The surface this antibody covered was an acid-rich helix, the loop that follows it and the edge of a strand, all on a polymerase beta nucleotidyltransferase domain-containing protein from the Patescibacteria group. The structures and binding effects described here were all computed, and none was measured in an experiment.

Target: MLDEKTINEIKKIIFKYVDGQKDKVFIFGSRATGDGRKFSDVDIGIKSTRELKGEILINIKDACEESNIPYNIDIVDFSNVSKEFSNLALKKIIKLN

Starting antibody Fv: VH: EVQLVQSGAEVKKPGASVKVSCKASGYTFTDKYMHWVRQAPGQGLEWMGRINPSSGNTNYAQKFQGRVTMTRDTSISTAYMELSRLRSDDTAVYYCARTRGSYWGQGTLVTVSS VL: QSVLTQPPSVSEAPRQRVTISCSGSSSNIERSWVHWYQQLPGKAPKLLIYYDDERQAGVSDRFSGSKSGTSASLAISGLQSEDEADYYCAAKDLSTGERVFGGGTKLTVL

Modelled complex:
Amino acid sequence: MLDEKTINEIKKIIFKYVDGQKDKVFIFGSRATGDGRKFSDVDIGIKSTRELKGEILINIKDACEESNIPYNIDIVDFSNVSKEFSNLALKKIIKLN
Amino acid sequence: EVQLVQSGAEVKKPGASVKVSCKASGYTFTDKYMHWVRQAPGQGLEWMGRINPSSGNTNYAQKFQGRVTMTRDTSISTAYMELSRLRSDDTAVYYCARTRGSYWGQGTLVTVSS
Amino acid sequence: QSVLTQPPSVSEAPRQRVTISCSGSSSNIERSWVHWYQQLPGKAPKLLIYYDDERQAGVSDRFSGSKSGTSASLAISGLQSEDEADYYCAAKDLSTGERVFGGGTKLTVL
Repeated sequence: MLDEKTINEIKKIIFKYVDGQKDKVFIFGSRATGDGRKFSDVDIGIKSTRELKGEILINIKDACEESNIPYNIDIVDFSNVSKEFSNLALKKIIKLN
Repeated sequence: EVQLVQSGAEVKKPGASVKVSCKASGYTFTDKYMHWVRQAPGQGLEWMGRINPSSGNTNYAQKFQGRVTMTRDTSISTAYMELSRLRSDDTAVYYCARTRGSYWGQGTLVTVSS
Repeated sequence: QSVLTQPPSVSEAPRQRVTISCSGSSSNIERSWVHWYQQLPGKAPKLLIYYDDERQAGVSDRFSGSKSGTSASLAISGLQSEDEADYYCAAKDLSTGERVFGGGTKLTVL
């Protein structure tokens, strides 16, 4: 389970690069379902009305890499995934906004 | 196209200081951290520290704490690394490198000779 | 002495495959992304692989990265003479907050 300080740091970084009022941001994957191992990656989904530029996604990962977050952070643009992947991943999420 | 262009080679005496510049172009300077890495002749890469160009906040390798200062001027998209109290084993090529080493400057040879 | 351990040199014949290892710890390779750089003689390093296994734009698919536990590997297939270079792994070390490099591996293609 991610602690509140880590979640707040993740949110602070992400919302510097995406619009917290227009874009939906959430945790999915093993951290959302509770199946995650102690040092598992944290999977972050972003769902926007626009396709995010690849530069933005890399900028977010780079900012996370430069931060004190003790986990590898994976970023997935949900406007650009298959319908099957999206349906499965969105069954259980932790909303960040 | 992203470019990092560094200042020219320097020859210094022991005890002096050196300040190397790194001018960035082709991206928004404040969006990416800038790292400084040096390489002594025939040796490997050694991380010196990094600066957040947006805030000016720095993190230095312990080995250089107290001798290194990293700054930037956002108005000209330029990062700086200053190393003081130079000694002969500071002779190296000094590189600036953007976050995760996505782009590197051409390197600046600093020679410290008595 | 480097925090990340690489073999000082490796060699292999043209068109063959070589792997370069990078050994670390739970405070770096296991918990942080690994990046790999190529340095040709007299040149600045060039990013090959980032975030463990992502290939930088313009880098041949002959280069690949992988990680297991506290160890990472760079693989180069179809070796060519222009692959002769020094190769470095890098990661963040969470115990110090510093970036750390391997000692470098000189690749010779014979």

Numbering is sequential along each chain. Antibody residues carry HC (heavy chain) or LC (light chain), and unlabelled residues belong to the target. At the start, the HC faced Asn59, Asp62 and Glu66 on the helix, while the LC reached from Lys61 and Glu65 across to Pro70, Asn72 and Asp74.

## Trial 1: HC 100 and LC 99

Changing HC arginine 100 to histidine and LC arginine 99 to isoleucine weakened predicted binding. HC Arg100, in CDR-H3, had formed a salt bridge with Asp62, where histidine offered only a hydrogen bond. LC Arg99, in CDR-L3, had paired with Glu66 and hydrogen-bonded to the Glu65 backbone, whereas isoleucine made no lasting contact. Removing positive charge from beside an acidic helix probably explained the loss.

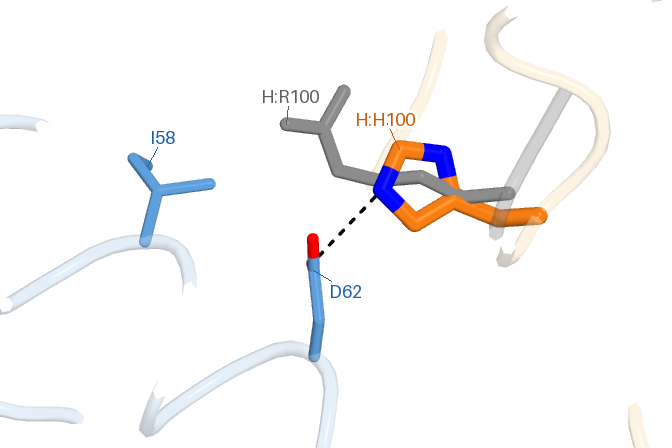
HC arginine 100 to histidine near Ile58 and Asp62, with the old side chain gray, the new one orange and target residues blue. Here and below, any dashes link polar atoms that lie close in one sampled model; the description keeps to bonds found in a majority of the models.

## Trial 2: HC 31, LC 51 and LC 99

HC aspartate 31 to serine, LC tyrosine 51 to arginine and LC arginine 99 to leucine brought a large predicted loss. The antibody could no longer be placed with confidence. HC Asp31 had only grazed the target, but LC Tyr51, in CDR-L2, had rested against Lys61 and hydrogen-bonded to Asp62 and the helix backbone. Losing that ring along with the LC Arg99 salt bridge was the likelier cause.

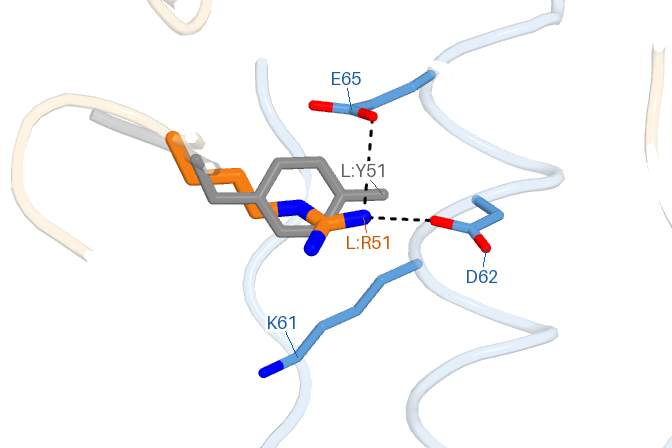
LC tyrosine 51 to arginine, with Lys61, Asp62 and Glu65.

## Trial 3: LC 51 and LC 99

With LC tyrosine 51 to leucine and LC arginine 99 to histidine, the design was far less likely to bind, by the model. No reliable pose emerged. Leucine has no hydroxyl to offer Asp62, and histidine, short and mostly neutral, was presumably a poor partner for Glu66.

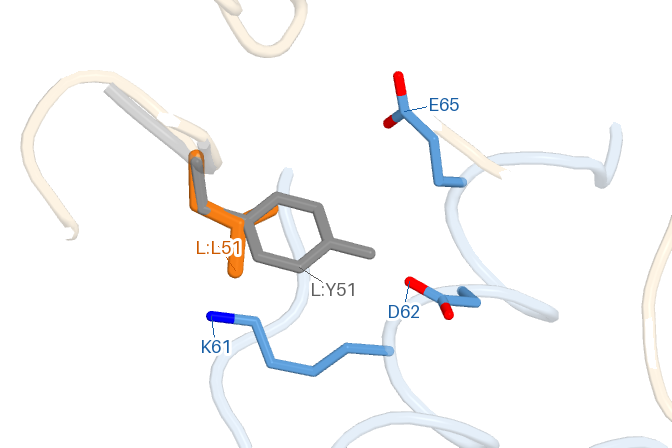
LC tyrosine 51 to leucine, overlaid on the earlier pose beside Lys61, Asp62 and Glu65.

## Trial 4: LC 51 and LC 99

Pairing LC tyrosine 51 to glutamine with LC arginine 99 to histidine made predicted binding much weaker. Glutamine can form hydrogen bonds, but it lacks the flat ring that had lain against Lys61. The pose was again uncertain, and the shared histidine edit could have contributed both times.

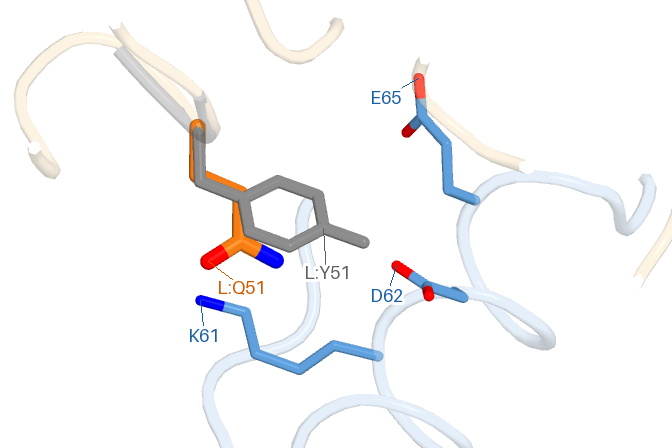
LC tyrosine 51 to glutamine, overlaid on the earlier pose beside Lys61, Asp62 and Glu65.

## Trial 5: HC 35 and LC 33

HC histidine 35 to glutamine and LC tryptophan 33 to glutamate produced a steep predicted loss. HC His35, in CDR-H1, had hydrogen-bonded to Glu66, and LC Trp33 had covered Asn72 and Asp74. With no dependable pose to inspect, one inference was that glutamate put negative charge beside an acidic patch while giving up a broad packing surface.

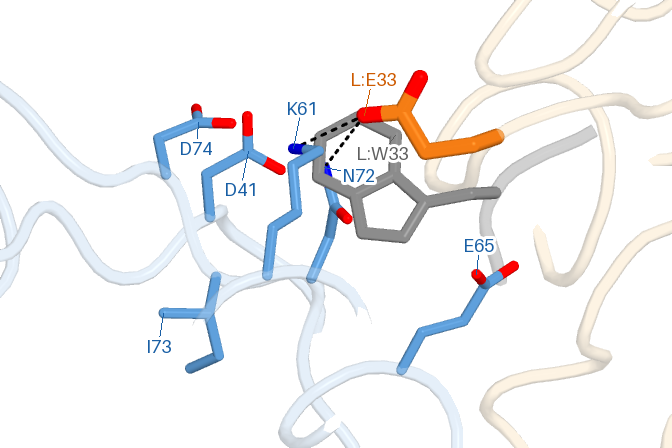
LC tryptophan 33 to glutamate, with Glu65, Asn72 and Asp74 among its neighbours.

## Trial 6: LC 33 and LC 51

Replacing two aromatics, LC tryptophan 33 to phenylalanine and LC tyrosine 51 to phenylalanine, left predicted binding far weaker. The model found no convincing placement. Both edits kept a ring but removed a hydrogen-bond donor, and the first also shrank the ring. Aromatic character alone was apparently not enough for this pair.

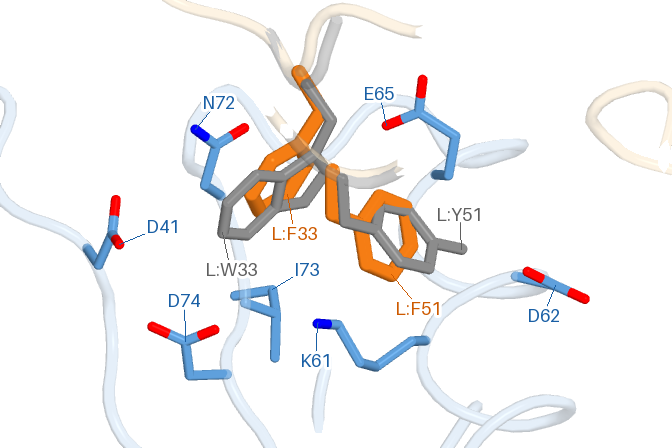
LC tryptophan 33 and tyrosine 51 to phenylalanine, overlaid on the earlier pose near Lys61, Asp62 and Asn72.

## Trial 7: HC 33 and LC 32

HC tyrosine 33 to threonine and LC serine 32 to glycine gave a predicted gain and became the running best. Threonine still packed against Glu66, and glycine, like serine, only brushed Asn72.

The larger changes were nearby. LC Arg31 gained hydrogen bonds with Asn72 and the Phe39 backbone, and LC Trp33 gained one with Glu65 while losing its backbone bond to Asn72. HC Lys32 lost its salt bridge to Asp62, and LC Leu94 eased off Pro70. Smaller side chains may have let the loops settle differently, though neither edit was tested alone.

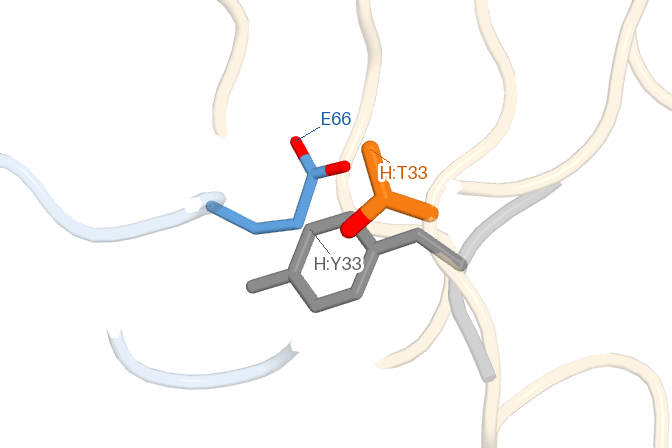
HC tyrosine 33 to threonine beside Glu66.

## Trial 8: HC 57 and LC 97

After HC asparagine 57 to aspartate and LC glycine 97 to leucine, the model rated binding much less likely. Neither position had held a steady contact. The antibody now adopted a different pose, with the leucine just grazing Asn59 and the aspartate still unengaged. The contacts did not explain the shift.

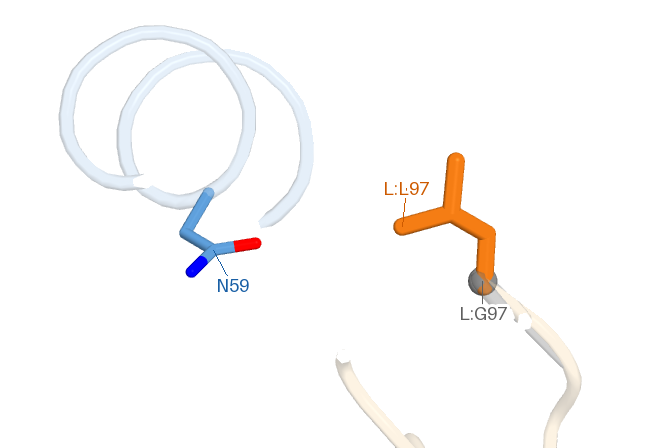
LC glycine 97 to leucine near Asn59, with the old binder overlaid on the new pose.

## Trial 9: HC 99, LC 32 and LC 99

HC threonine 99 to arginine, LC glycine 32 to phenylalanine and LC arginine 99 to glutamine added up to a predicted loss. The new HC arginine formed a salt bridge with Asp62, and the phenylalanine packed against Pro70. However, the glutamine engaged neither Glu65 nor Glu66, HC Arg100 stopped packing on Asp62, and LC Trp33 lost its bond to Glu65. The new contacts seemingly could not make up for those given away.

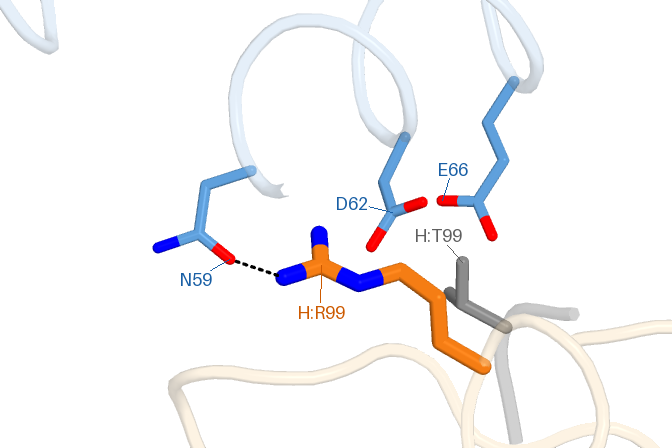
HC threonine 99 to arginine, with Asn59, Asp62 and Glu66.

## Trial 10: HC 32 and LC 99

Predicted binding was weaker with HC lysine 32 to arginine and LC arginine 99 to threonine. The HC arginine kept the hydrogen bond to Asn59. Threonine lost hold of Glu65 and Glu66, and LC Trp33 and LC Tyr51 also came away from Glu65, making the LC edit the likelier cause.

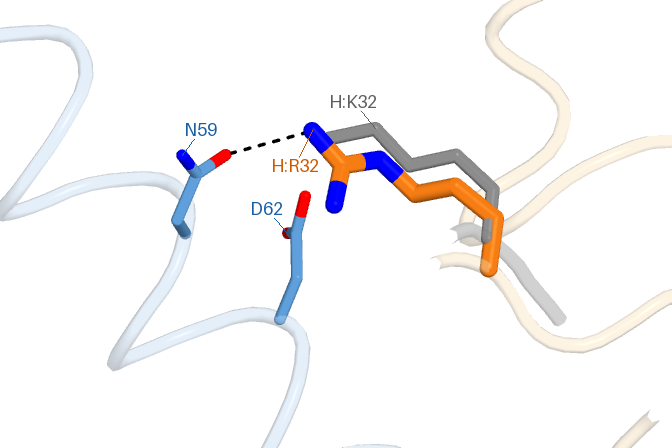
HC lysine 32 to arginine near Asn59 and Asp62.

## Trial 11: LC 50 and LC 99

LC tyrosine 50 to leucine and LC arginine 99 to lysine made the design less likely to bind, by the model. Leucine gave up the tyrosine's packing against Ile58. Lysine kept the positive charge yet held neither Glu65 nor Glu66, suggesting that arginine's reach and forked, hydrogen-bonding tip mattered too.

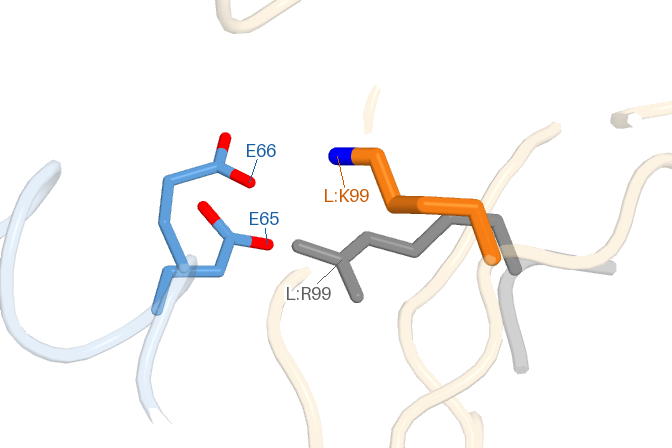
LC arginine 99 to lysine, with Glu65 and Glu66.

## Trial 12: LC 33 and LC 51

LC tryptophan 33 to tyrosine with LC tyrosine 51 to glutamate caused a large predicted loss. No trustworthy pose remained. In the running best, the tryptophan spanned Lys61, Glu65, Asn72 and Asp74, probably more than a smaller ring could cover. Glutamate also removed the other ring and would be expected to repel Asp62.

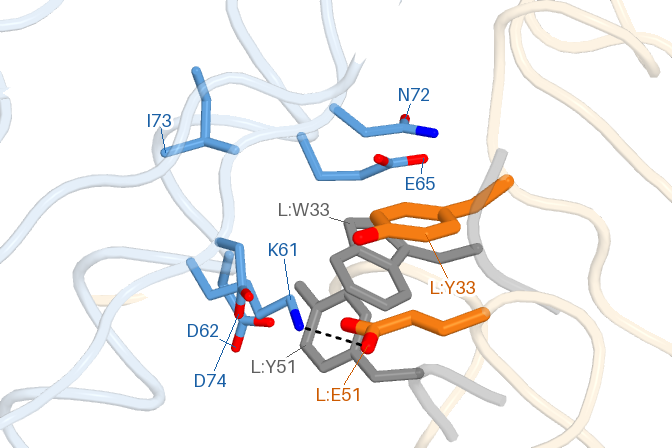
LC tryptophan 33 to tyrosine and tyrosine 51 to glutamate, near Lys61, Asp62, Glu65 and Asn72.

## Trial 13: LC 54, LC 94 and LC 97

LC glutamate 54 to glutamine, LC leucine 94 to tyrosine and LC glycine 97 to leucine strengthened predicted binding, and all were carried forward. Where the old leucine had barely reached the target's loop, LC Tyr94 lay against Pro70, Tyr71 and Asn72 and hydrogen-bonded to Asn72. LC Leu97 skimmed Asn68 and Pro70, and LC Gln54 made no steady contact. Some contacts with Glu65 were lost. The tyrosine offered the most visible explanation, although it was not tested alone.

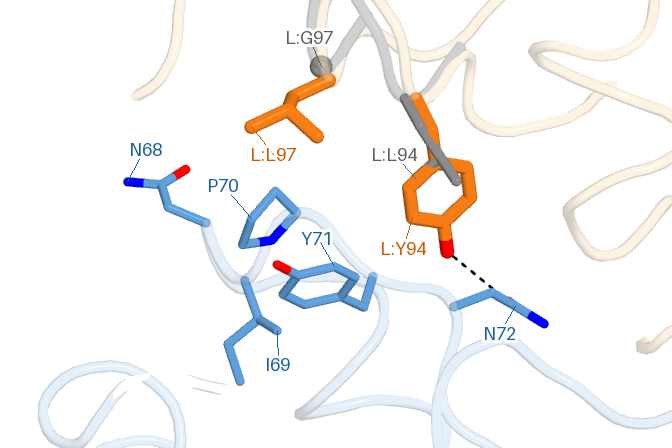
LC leucine 94 to tyrosine and glycine 97 to leucine, along the loop from Asn68 to Asn72.

## Trial 14: HC 35, LC 50 and LC 51

A large predicted loss followed HC histidine 35 to tyrosine, LC tyrosine 50 to histidine and LC tyrosine 51 to arginine. HC Tyr35 packed against Glu66 without the former hydrogen bond, and LC His50 lost touch with Ile58. LC Arg51 gained a salt bridge to Asp62 but no longer rested on Lys61. Matching charge apparently could not replace the lost packing and hydrogen bonds.

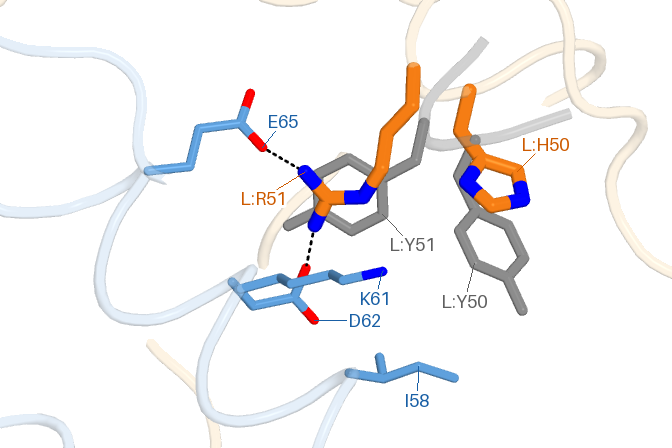
LC tyrosine 51 to arginine and tyrosine 50 to histidine, with Ile58, Lys61, Asp62 and Glu65.

## Trial 15: HC 57 and LC 28

HC asparagine 57 to aspartate and LC asparagine 28 to leucine yielded a predicted gain, making this the running best. HC Asp57, in CDR-H2, now hydrogen-bonded to Asn68, while LC position 28 still had no steady contact. LC Tyr51 and LC Tyr94 both picked up packing against Glu65. Both edits from trial 8 were now present, so their effect seemed to depend on the surrounding sequence.

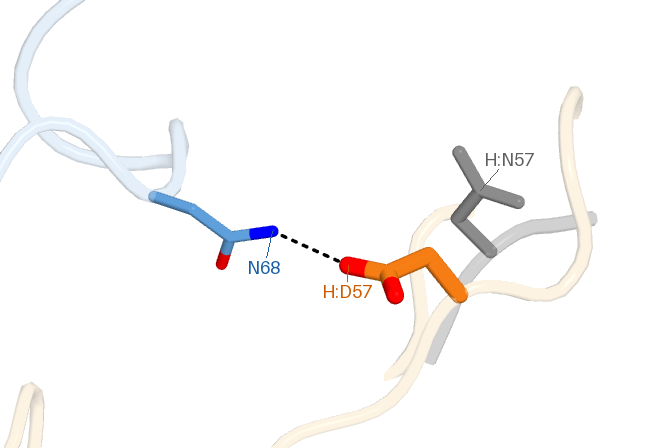
HC asparagine 57 to aspartate beside Asn68.

## The resulting design

The design from trial 15 was the overall best, with much stronger predicted binding than the start and a confidently modelled interface. It combined the edits from trials 7, 13 and 15.

Final sequence: VH: EVQLVQSGAEVKKPGASVKVSCKASGYTFTDKTMHWVRQAPGQGLEWMGRINPSSGDTNYAQKFQGRVTMTRDTSISTAYMELSRLRSDDTAVYYCARTRGSYWGQGTLVTVSS VL: QSVLTQPPSVSEAPRQRVTISCSGSSSLIERGWVHWYQQLPGKAPKLLIYYDDQRQAGVSDRFSGSKSGTSASLAISGLQSEDEADYYCAAKDYSTLERVFGGGTKLTVL

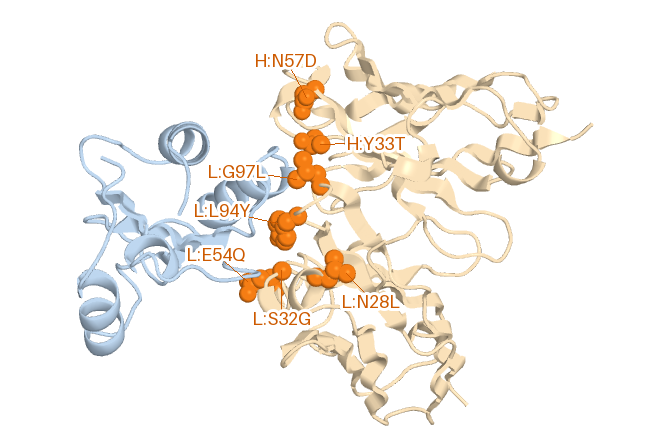
The final complex, with the target pale blue, the binder pale orange and side chains that differ from the start as orange spheres.

## What this target wants

On the acidic helix, the predictions favored arginine at LC 99 for Glu65 and Glu66, arginine at HC 100 for Asp62, and histidine at HC 35 for Glu66. Beside them, they favored broad rings that can also hydrogen-bond: LC Trp33 over Lys61, Glu65, Asn72 and Asp74, and LC Tyr51 against Lys61 and Asp62, with LC Tyr50 covering Ile58.

The predicted gains came with small residues at HC 33 and LC 32, tyrosine at LC 94 along Pro70 to Asn72, and, in the later designs, LC Leu97 and HC Asp57 near Asn68.

The predictions argued against replacing LC Trp33 or LC Tyr51, even with other aromatics, against swapping LC Arg99, even for lysine, and against trading a well-seated ring for a salt bridge. Because every trial combined edits, these preferences remain inferences about individual positions.